User: This site on the PX domain of human Rho GTPase-activating protein 33 mixes prolines and other nonpolar side chains with glutamines and charged residues. How can an antibody Fv cover the greasy parts while satisfying the polar groups among them?

Target: FGHIQLLLSPDREGPSLSGENELVFGVQVTCQGRSWPVLRSYDDFRSLDAHLHRCIFDRRFSCLPELPPPPEGARAAQMLVPLLLQYLETLSGLVDSNLNCGPVLTWMEL

Starting Fv: VH: EVQLVQSGAEVKKPGASVKVSCKASGYTFTDYIMHWVRQAPGQGLEWIGGIVPYFRKPFYRRKFQGRVTMTADTSTSTVYMELSSLRSEDTAVYYCARTVSDESYSLAYWGQGTLVTVSS VL: DVQVTQSPSSLSASVGDRVTITCRSSQSINDFFDKDALSWYLHKPGKAPQLLIYEASTRASGVPDRFSGSGSGTDFTLTISSLQPEDFATYYCQQGYLGIITFGQGTKVEIK

Expert: Mutations can show which contacts matter. Every structure here, and every gain, loss or lack of change, is computed rather than measured. H: and L: mark the binder's heavy and light chains, and unprefixed residues are the target's. Numbering is sequential along each chain. Each mutant is built on and compared with the reference, the best design so far.

User: Is the H:K57S mutant predicted to bind more strongly?

Expert: No, it appears comparable. In CDR-H2, lysine hydrogen-bonds to Q86, whereas the shorter serine only grazes L83. That bond seems dispensable.

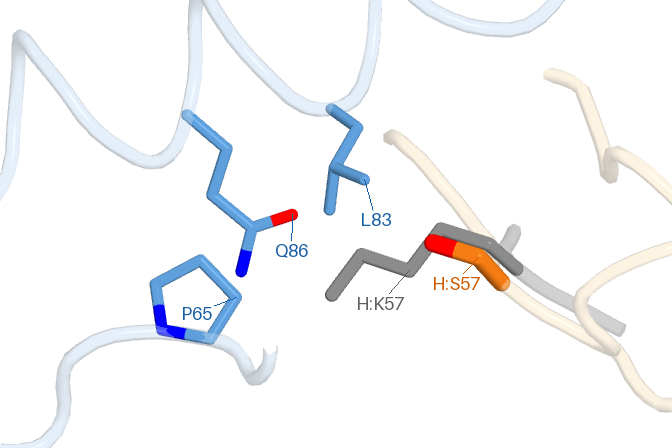
H:K57S beside P65, L83 and Q86, with the old side chain gray, the new one orange and target residues blue. In every panel, a dashed line is a polar contact in that particular model; a bond that most other predictions lack is treated as absent in the text.

User: I'm tempted to drop H:S104N. Would I miss a better binder?

Expert: No, predicted binding is about the same. This CDR-H3 serine has a backbone hydrogen bond with Q78, which asparagine loses. A new bond between the backbones of H:D102 and Q78 may compensate.

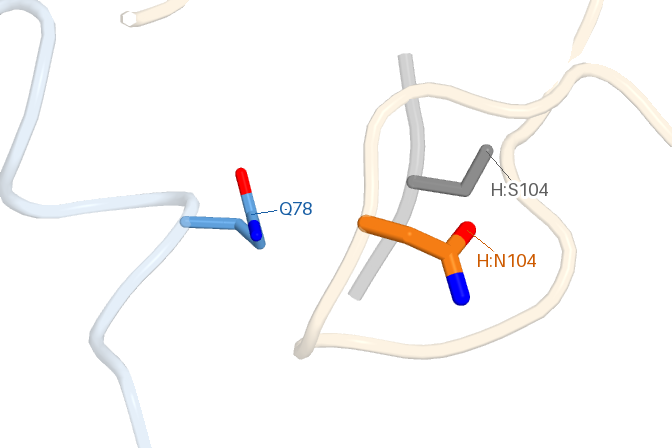
H:S104N beside Q78.

User: Are H:S101D, H:D102V and H:E103D together likely to harm binding?

Expert: No, they are likely neutral. Within CDR-H3, H:101 loses its backbone hydrogen bond to Q78, valine at H:102 packs against A74 as well as R75, and H:103 stays marginal. The starting design remains the reference.

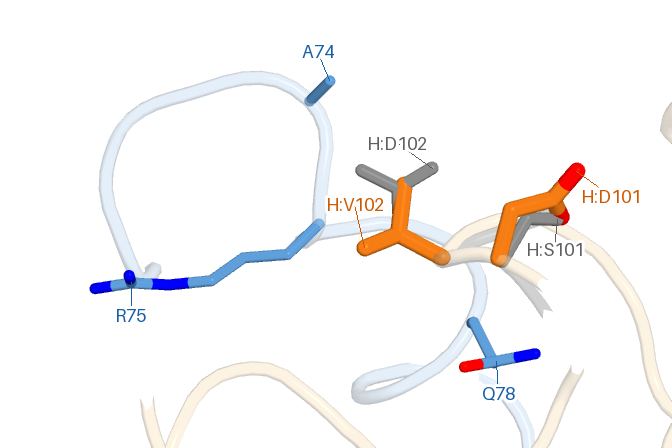
H:D102V and H:S101D with A74, R75 and Q78.

User: Is L:F32M bad news for binding?

Expert: No, the prediction is good news, and this mutant becomes the reference. In CDR-L1, phenylalanine lies against L8, S9, P10, F25 and V81, while methionine keeps only P10 and F25. Nearby, L:N30 and L:D34 now engage R12. A flexible side chain may let the loop settle differently, though the contacts alone don't establish why it helps.

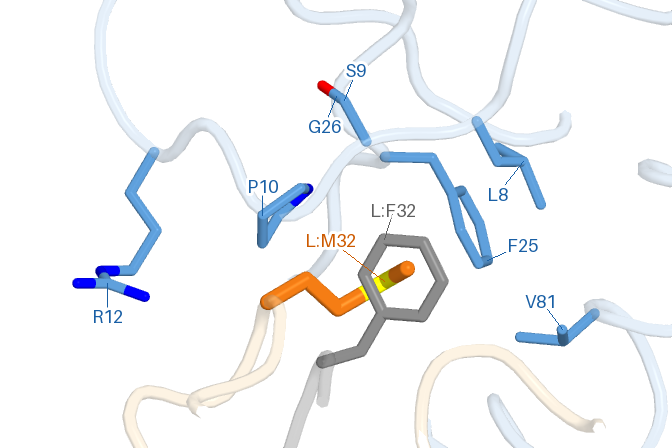
L:F32M among L8, S9, P10, R12, F25 and V81.

User: What's the binding outcome of L:D34Q?

Expert: No meaningful shift is predicted. The CDR-L1 aspartate forms a salt bridge with R12, while neutral glutamine merely brushes P10 and R12. The bridge may be worth little, or a new backbone hydrogen bond from L:M32 to R12 may offset its loss.

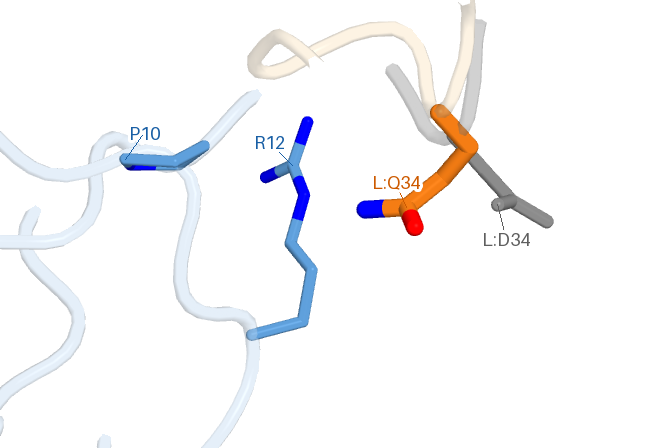
L:D34Q near P10 and R12.

User: Is the H:P58H mutant predicted to bind more strongly?

Expert: No, it appears to bind slightly more weakly. The CDR-H2 proline has no lasting target contact. Histidine gains a backbone hydrogen bond to Q86, but H:K57 loses its own bond to that residue. New salt bridges also form elsewhere, so the small decline has no clear explanation.

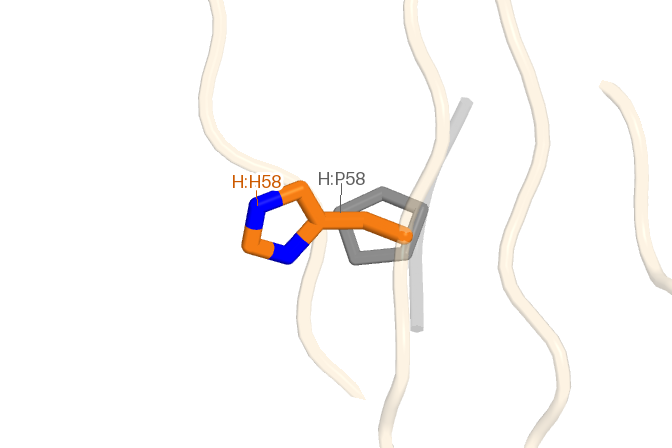
H:P58H, with no target residue close enough to be drawn.

User: If I drop L:D31W, do I miss a better binder?

Expert: No, drop it; predicted binding declines. Tryptophan keeps this CDR-L1 position's backbone hydrogen bond to R12 and adds packing against P10 and V81. However, L:M32 leaves F25, L:F33 leaves A77, and L:D34 loses its salt bridge. The bulky ring may gain its contacts by displacing its neighbors.

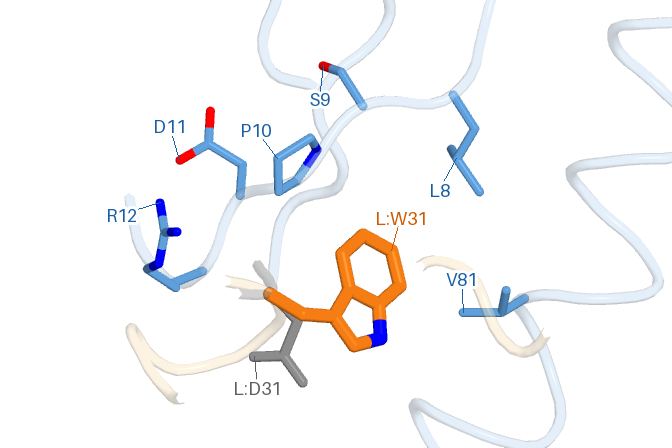
L:D31W with P10, R12 and V81.

User: Is combining H:E103T, L:M32L and L:I100L likely to be harmful?

Expert: Yes, it is predicted to weaken binding. H:103 remains peripheral, and L:100 in CDR-L3 has no stable contact either way. Leucine at L:32 keeps P10 and F25, adding L8 and a backbone hydrogen bond to R12, while L:N30 and L:D31 lose their bonds to R12. No single mutation can be blamed.

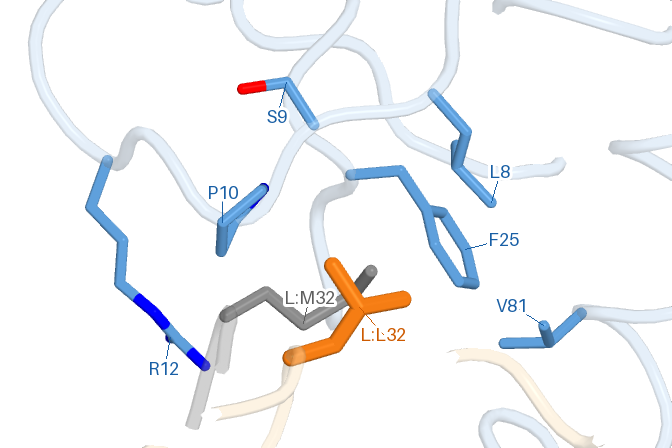
L:M32L with L8, P10, R12 and F25.

User: Are H:I33F, H:D102Y and L:L98Y together bad news?

Expert: Yes, very bad news: predicted binding is far weaker. In the reference, H:I33 in CDR-H1 rests against Q78, M79 and P82, H:D102 pairs its backbone with that of Q78, and L:L98 in CDR-L3 touches S9. The mutant cannot be placed reliably on the target, so its contacts are unknown. Crowding by the larger rings is plausible, but only a guess.

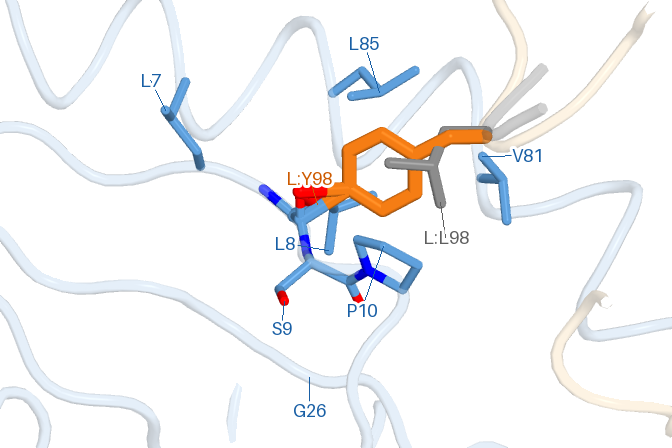
L:L98Y with L8, S9, P10, V81 and L85.

User: What's the outcome of H:R56G, L:M32F and L:F33D together?

Expert: No meaningful shift in modelled binding. H:56 in CDR-H2 makes no persistent contact before or after. The restored phenylalanine at L:32 adds V81 to P10 and F25, while L:33 trades packing against A77 for a salt bridge with R12. Opposing effects could be hidden in the total.

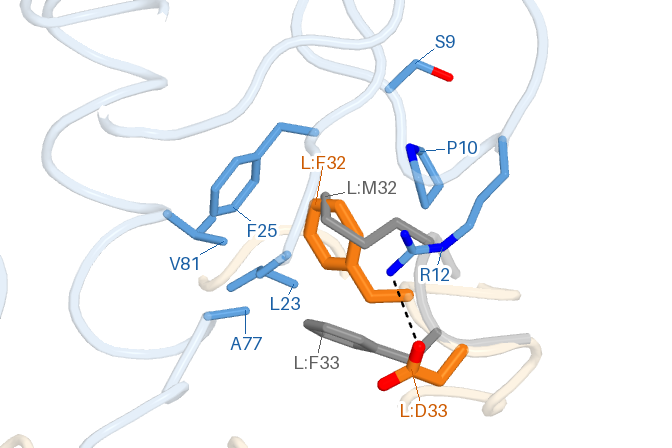
L:M32F and L:F33D with P10, R12, F25, A77 and V81.

User: Is the L:D34E mutant predicted to bind more strongly?

Expert: No, it appears comparable. Glutamate preserves the negative charge, the packing against R12 and the salt bridge, so its extra length seems easily accommodated.

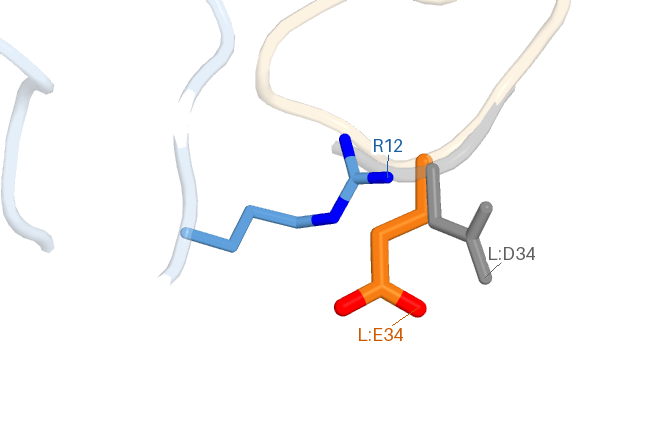
L:D34E beside R12.

User: I'm tempted to skip the mutant with H:S101N, H:E103I and L:D34G. Would I miss a better binder?

Expert: No, it is expected to bind about the same. H:101 keeps its backbone hydrogen bond to Q78, and H:103 still only skims that residue. Glycine at L:34 gives up the R12 salt bridge, again suggesting that it is optional. The reference still carries only L:F32M.

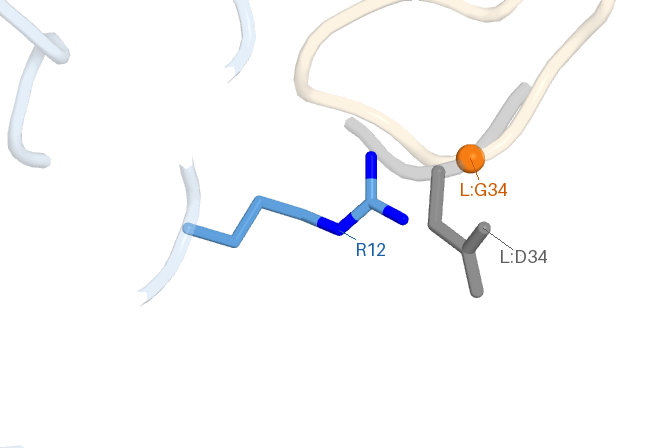
L:D34G beside R12.

User: Are H:P58H, H:T99Y and H:D102Y together likely to harm binding?

Expert: No, they are predicted to be beneficial, and all three join the reference. Histidine at H:58 adds a backbone hydrogen bond to Q86. In CDR-H3, tyrosine at H:99 loses threonine's hydrogen bond to Q78 but still packs there. Tyrosine at H:102 retains a backbone bond to Q78 and covers A74 and R75.

Aromatic packing may explain the gain, but the credit can't be divided. H:P58H alone is slightly unfavorable, and H:D102Y also occurs in the mutant that fares far worse, so a mutation's company matters.

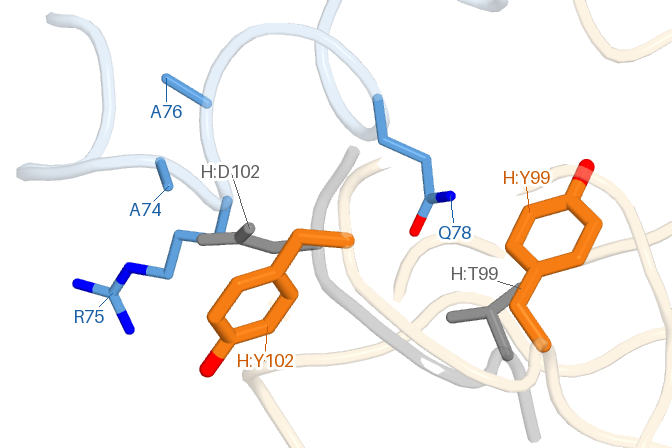
H:D102Y and H:T99Y with A74, R75, A76 and Q78.

User: Is the combination of H:S101N, L:M32F and L:Y97L bad news?

Expert: No, the prediction is neither good nor bad. H:101 keeps its backbone bond to Q78, and leucine at L:97 in CDR-L3 meets P10 as tyrosine does. Phenylalanine at L:32 loses F25 but keeps V81 and packs against P10, R12 and A77. Methionine's earlier advantage isn't evident in this combination.

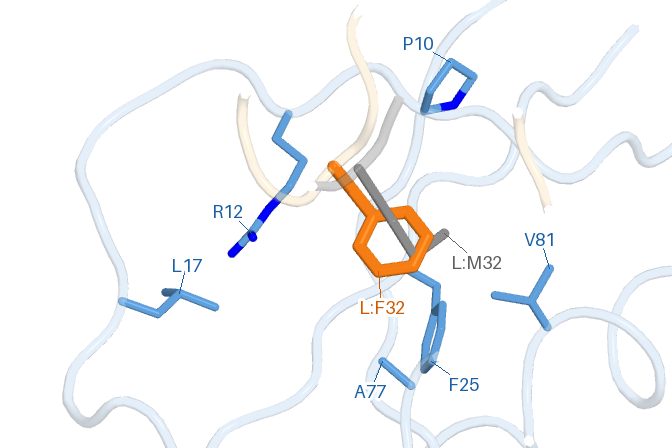
L:M32F with P10, R12, F25, A77 and V81.

User: What's the binding outcome of H:Y102E?

Expert: No meaningful shift is computed. Glutamate loses the A74 contact but keeps the packing against R75 and the backbone bond to Q78. The ring at H:102 therefore seems unnecessary in this reference.

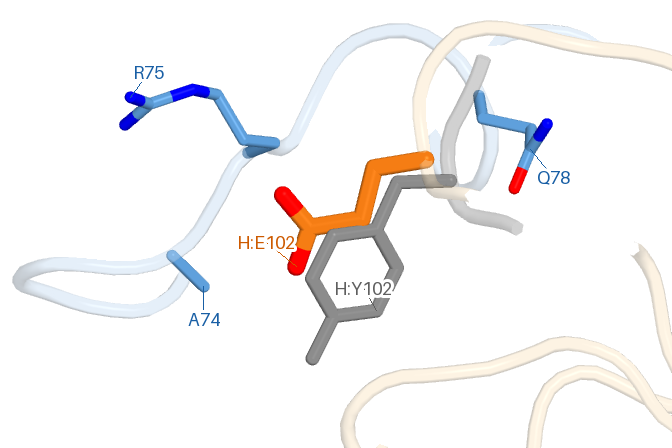
H:Y102E with A74, R75 and Q78.

User: Is L:F33D on its own predicted to strengthen binding?

Expert: No, this mutant appears to bind more weakly. Aspartate again swaps packing against A77 for a salt bridge with R12, which may not repay the lost nonpolar contact. The same swap is tolerated alongside H:R56G and L:M32F on an earlier reference, so its cost seems to depend on the surroundings.

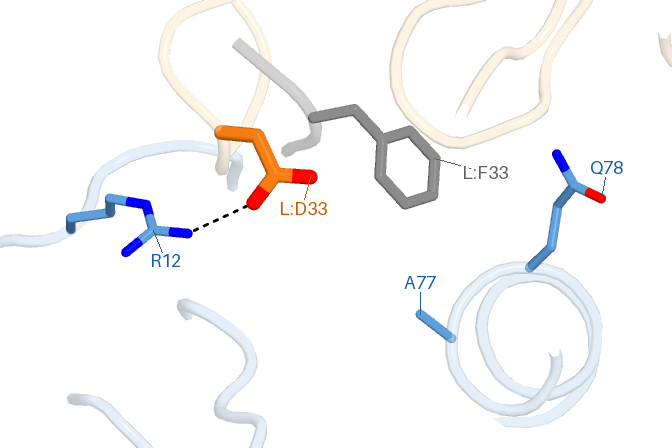
L:F33D with R12, A77 and Q78.

User: Would dropping H:K57F mean missing a better binder?

Expert: Yes, keep it; predicted binding improves, and it becomes the reference. The lysine here only grazes P65, L83 and Q86, whereas phenylalanine lies against P82, L83 and Q86 on the helix. H:R62 also regains a salt bridge with E89. Since serine here is neutral in the starting design, the benefit probably comes from added packing more than from removing the charge.

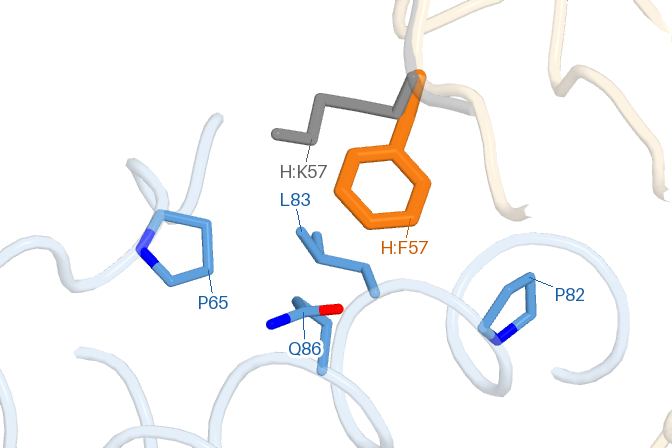
H:K57F with P65, P82, L83 and Q86.

User: Is H:Y102D likely to be harmful?

Expert: No, it is likely neutral. Aspartate still rests against R75 but loses A74 and the backbone bond to Q78, while H:Y105 gains packing against Q78. This position again tolerates an acid, and the reference keeps its tyrosine.

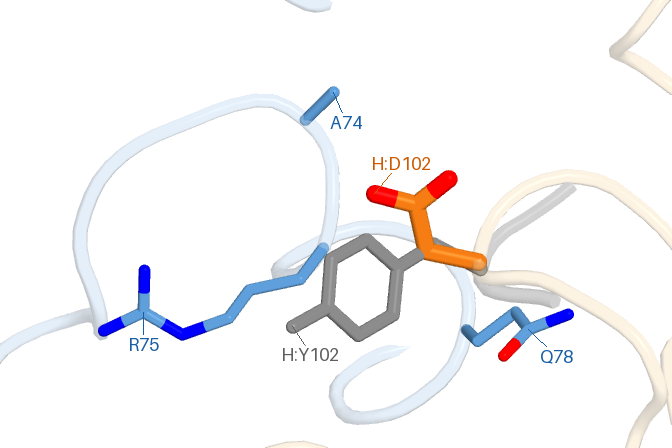
H:Y102D with A74, R75 and Q78.

User: Which design comes out best overall?

Expert: The one carrying L:F32M, H:K57F, H:P58H, H:T99Y and H:D102Y. It is predicted to bind far better than the start, and its interface is modelled with confidence.

Final Fv: VH: EVQLVQSGAEVKKPGASVKVSCKASGYTFTDYIMHWVRQAPGQGLEWIGGIVPYFRFHFYRRKFQGRVTMTADTSTSTVYMELSSLRSEDTAVYYCARYVSYESYSLAYWGQGTLVTVSS VL: DVQVTQSPSSLSASVGDRVTITCRSSQSINDMFDKDALSWYLHKPGKAPQLLIYEASTRASGVPDRFSGSGSGTDFTLTISSLQPEDFATYYCQQGYLGIITFGQGTKVEIK

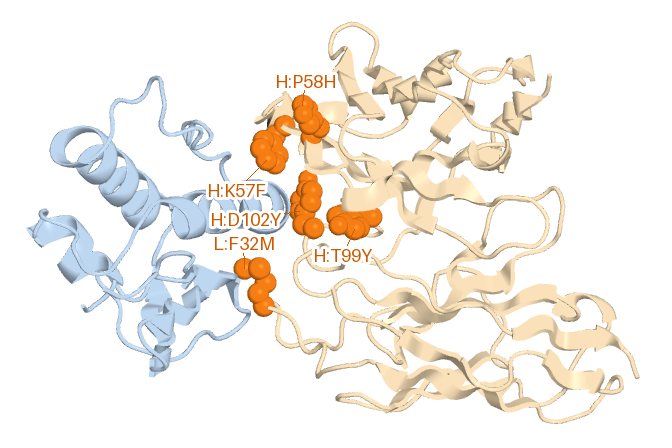
The final complex, with the target pale blue, the binder pale orange and side chains that differ from the start as orange spheres.

User: So what does this target want from a binder?

Expert: The predictions favor nonpolar cover over the helix and its neighboring prolines. H:V52, H:Y54 and H:F55 gather around M79, with the rings reaching P71, and H:F59 meets P82, though none of these is tested by mutation. The direct evidence is at H:57, where phenylalanine extends the cover to L83 and Q86.

Q78 is held by packing from H:I33 and H:Y99 and by backbone hydrogen bonds with H:101, H:102 and H:104, which may explain why those three positions accept varied side chains. Keep H:P58H and H:T99Y together, since their contributions are unresolved.

On the light chain, the predictions favor methionine at L:32 against P10 and F25, although phenylalanine is tolerated in some combinations, and phenylalanine at L:33 against A77. Salt bridges to R12 appear to offer little, and L:34 needs no charge.

Avoid trading the L:33 ring for an acid on its own, placing tryptophan at L:31, or putting aromatics at H:33, H:102 and L:98 all at once. An added contact is best judged together with what its neighbors lose.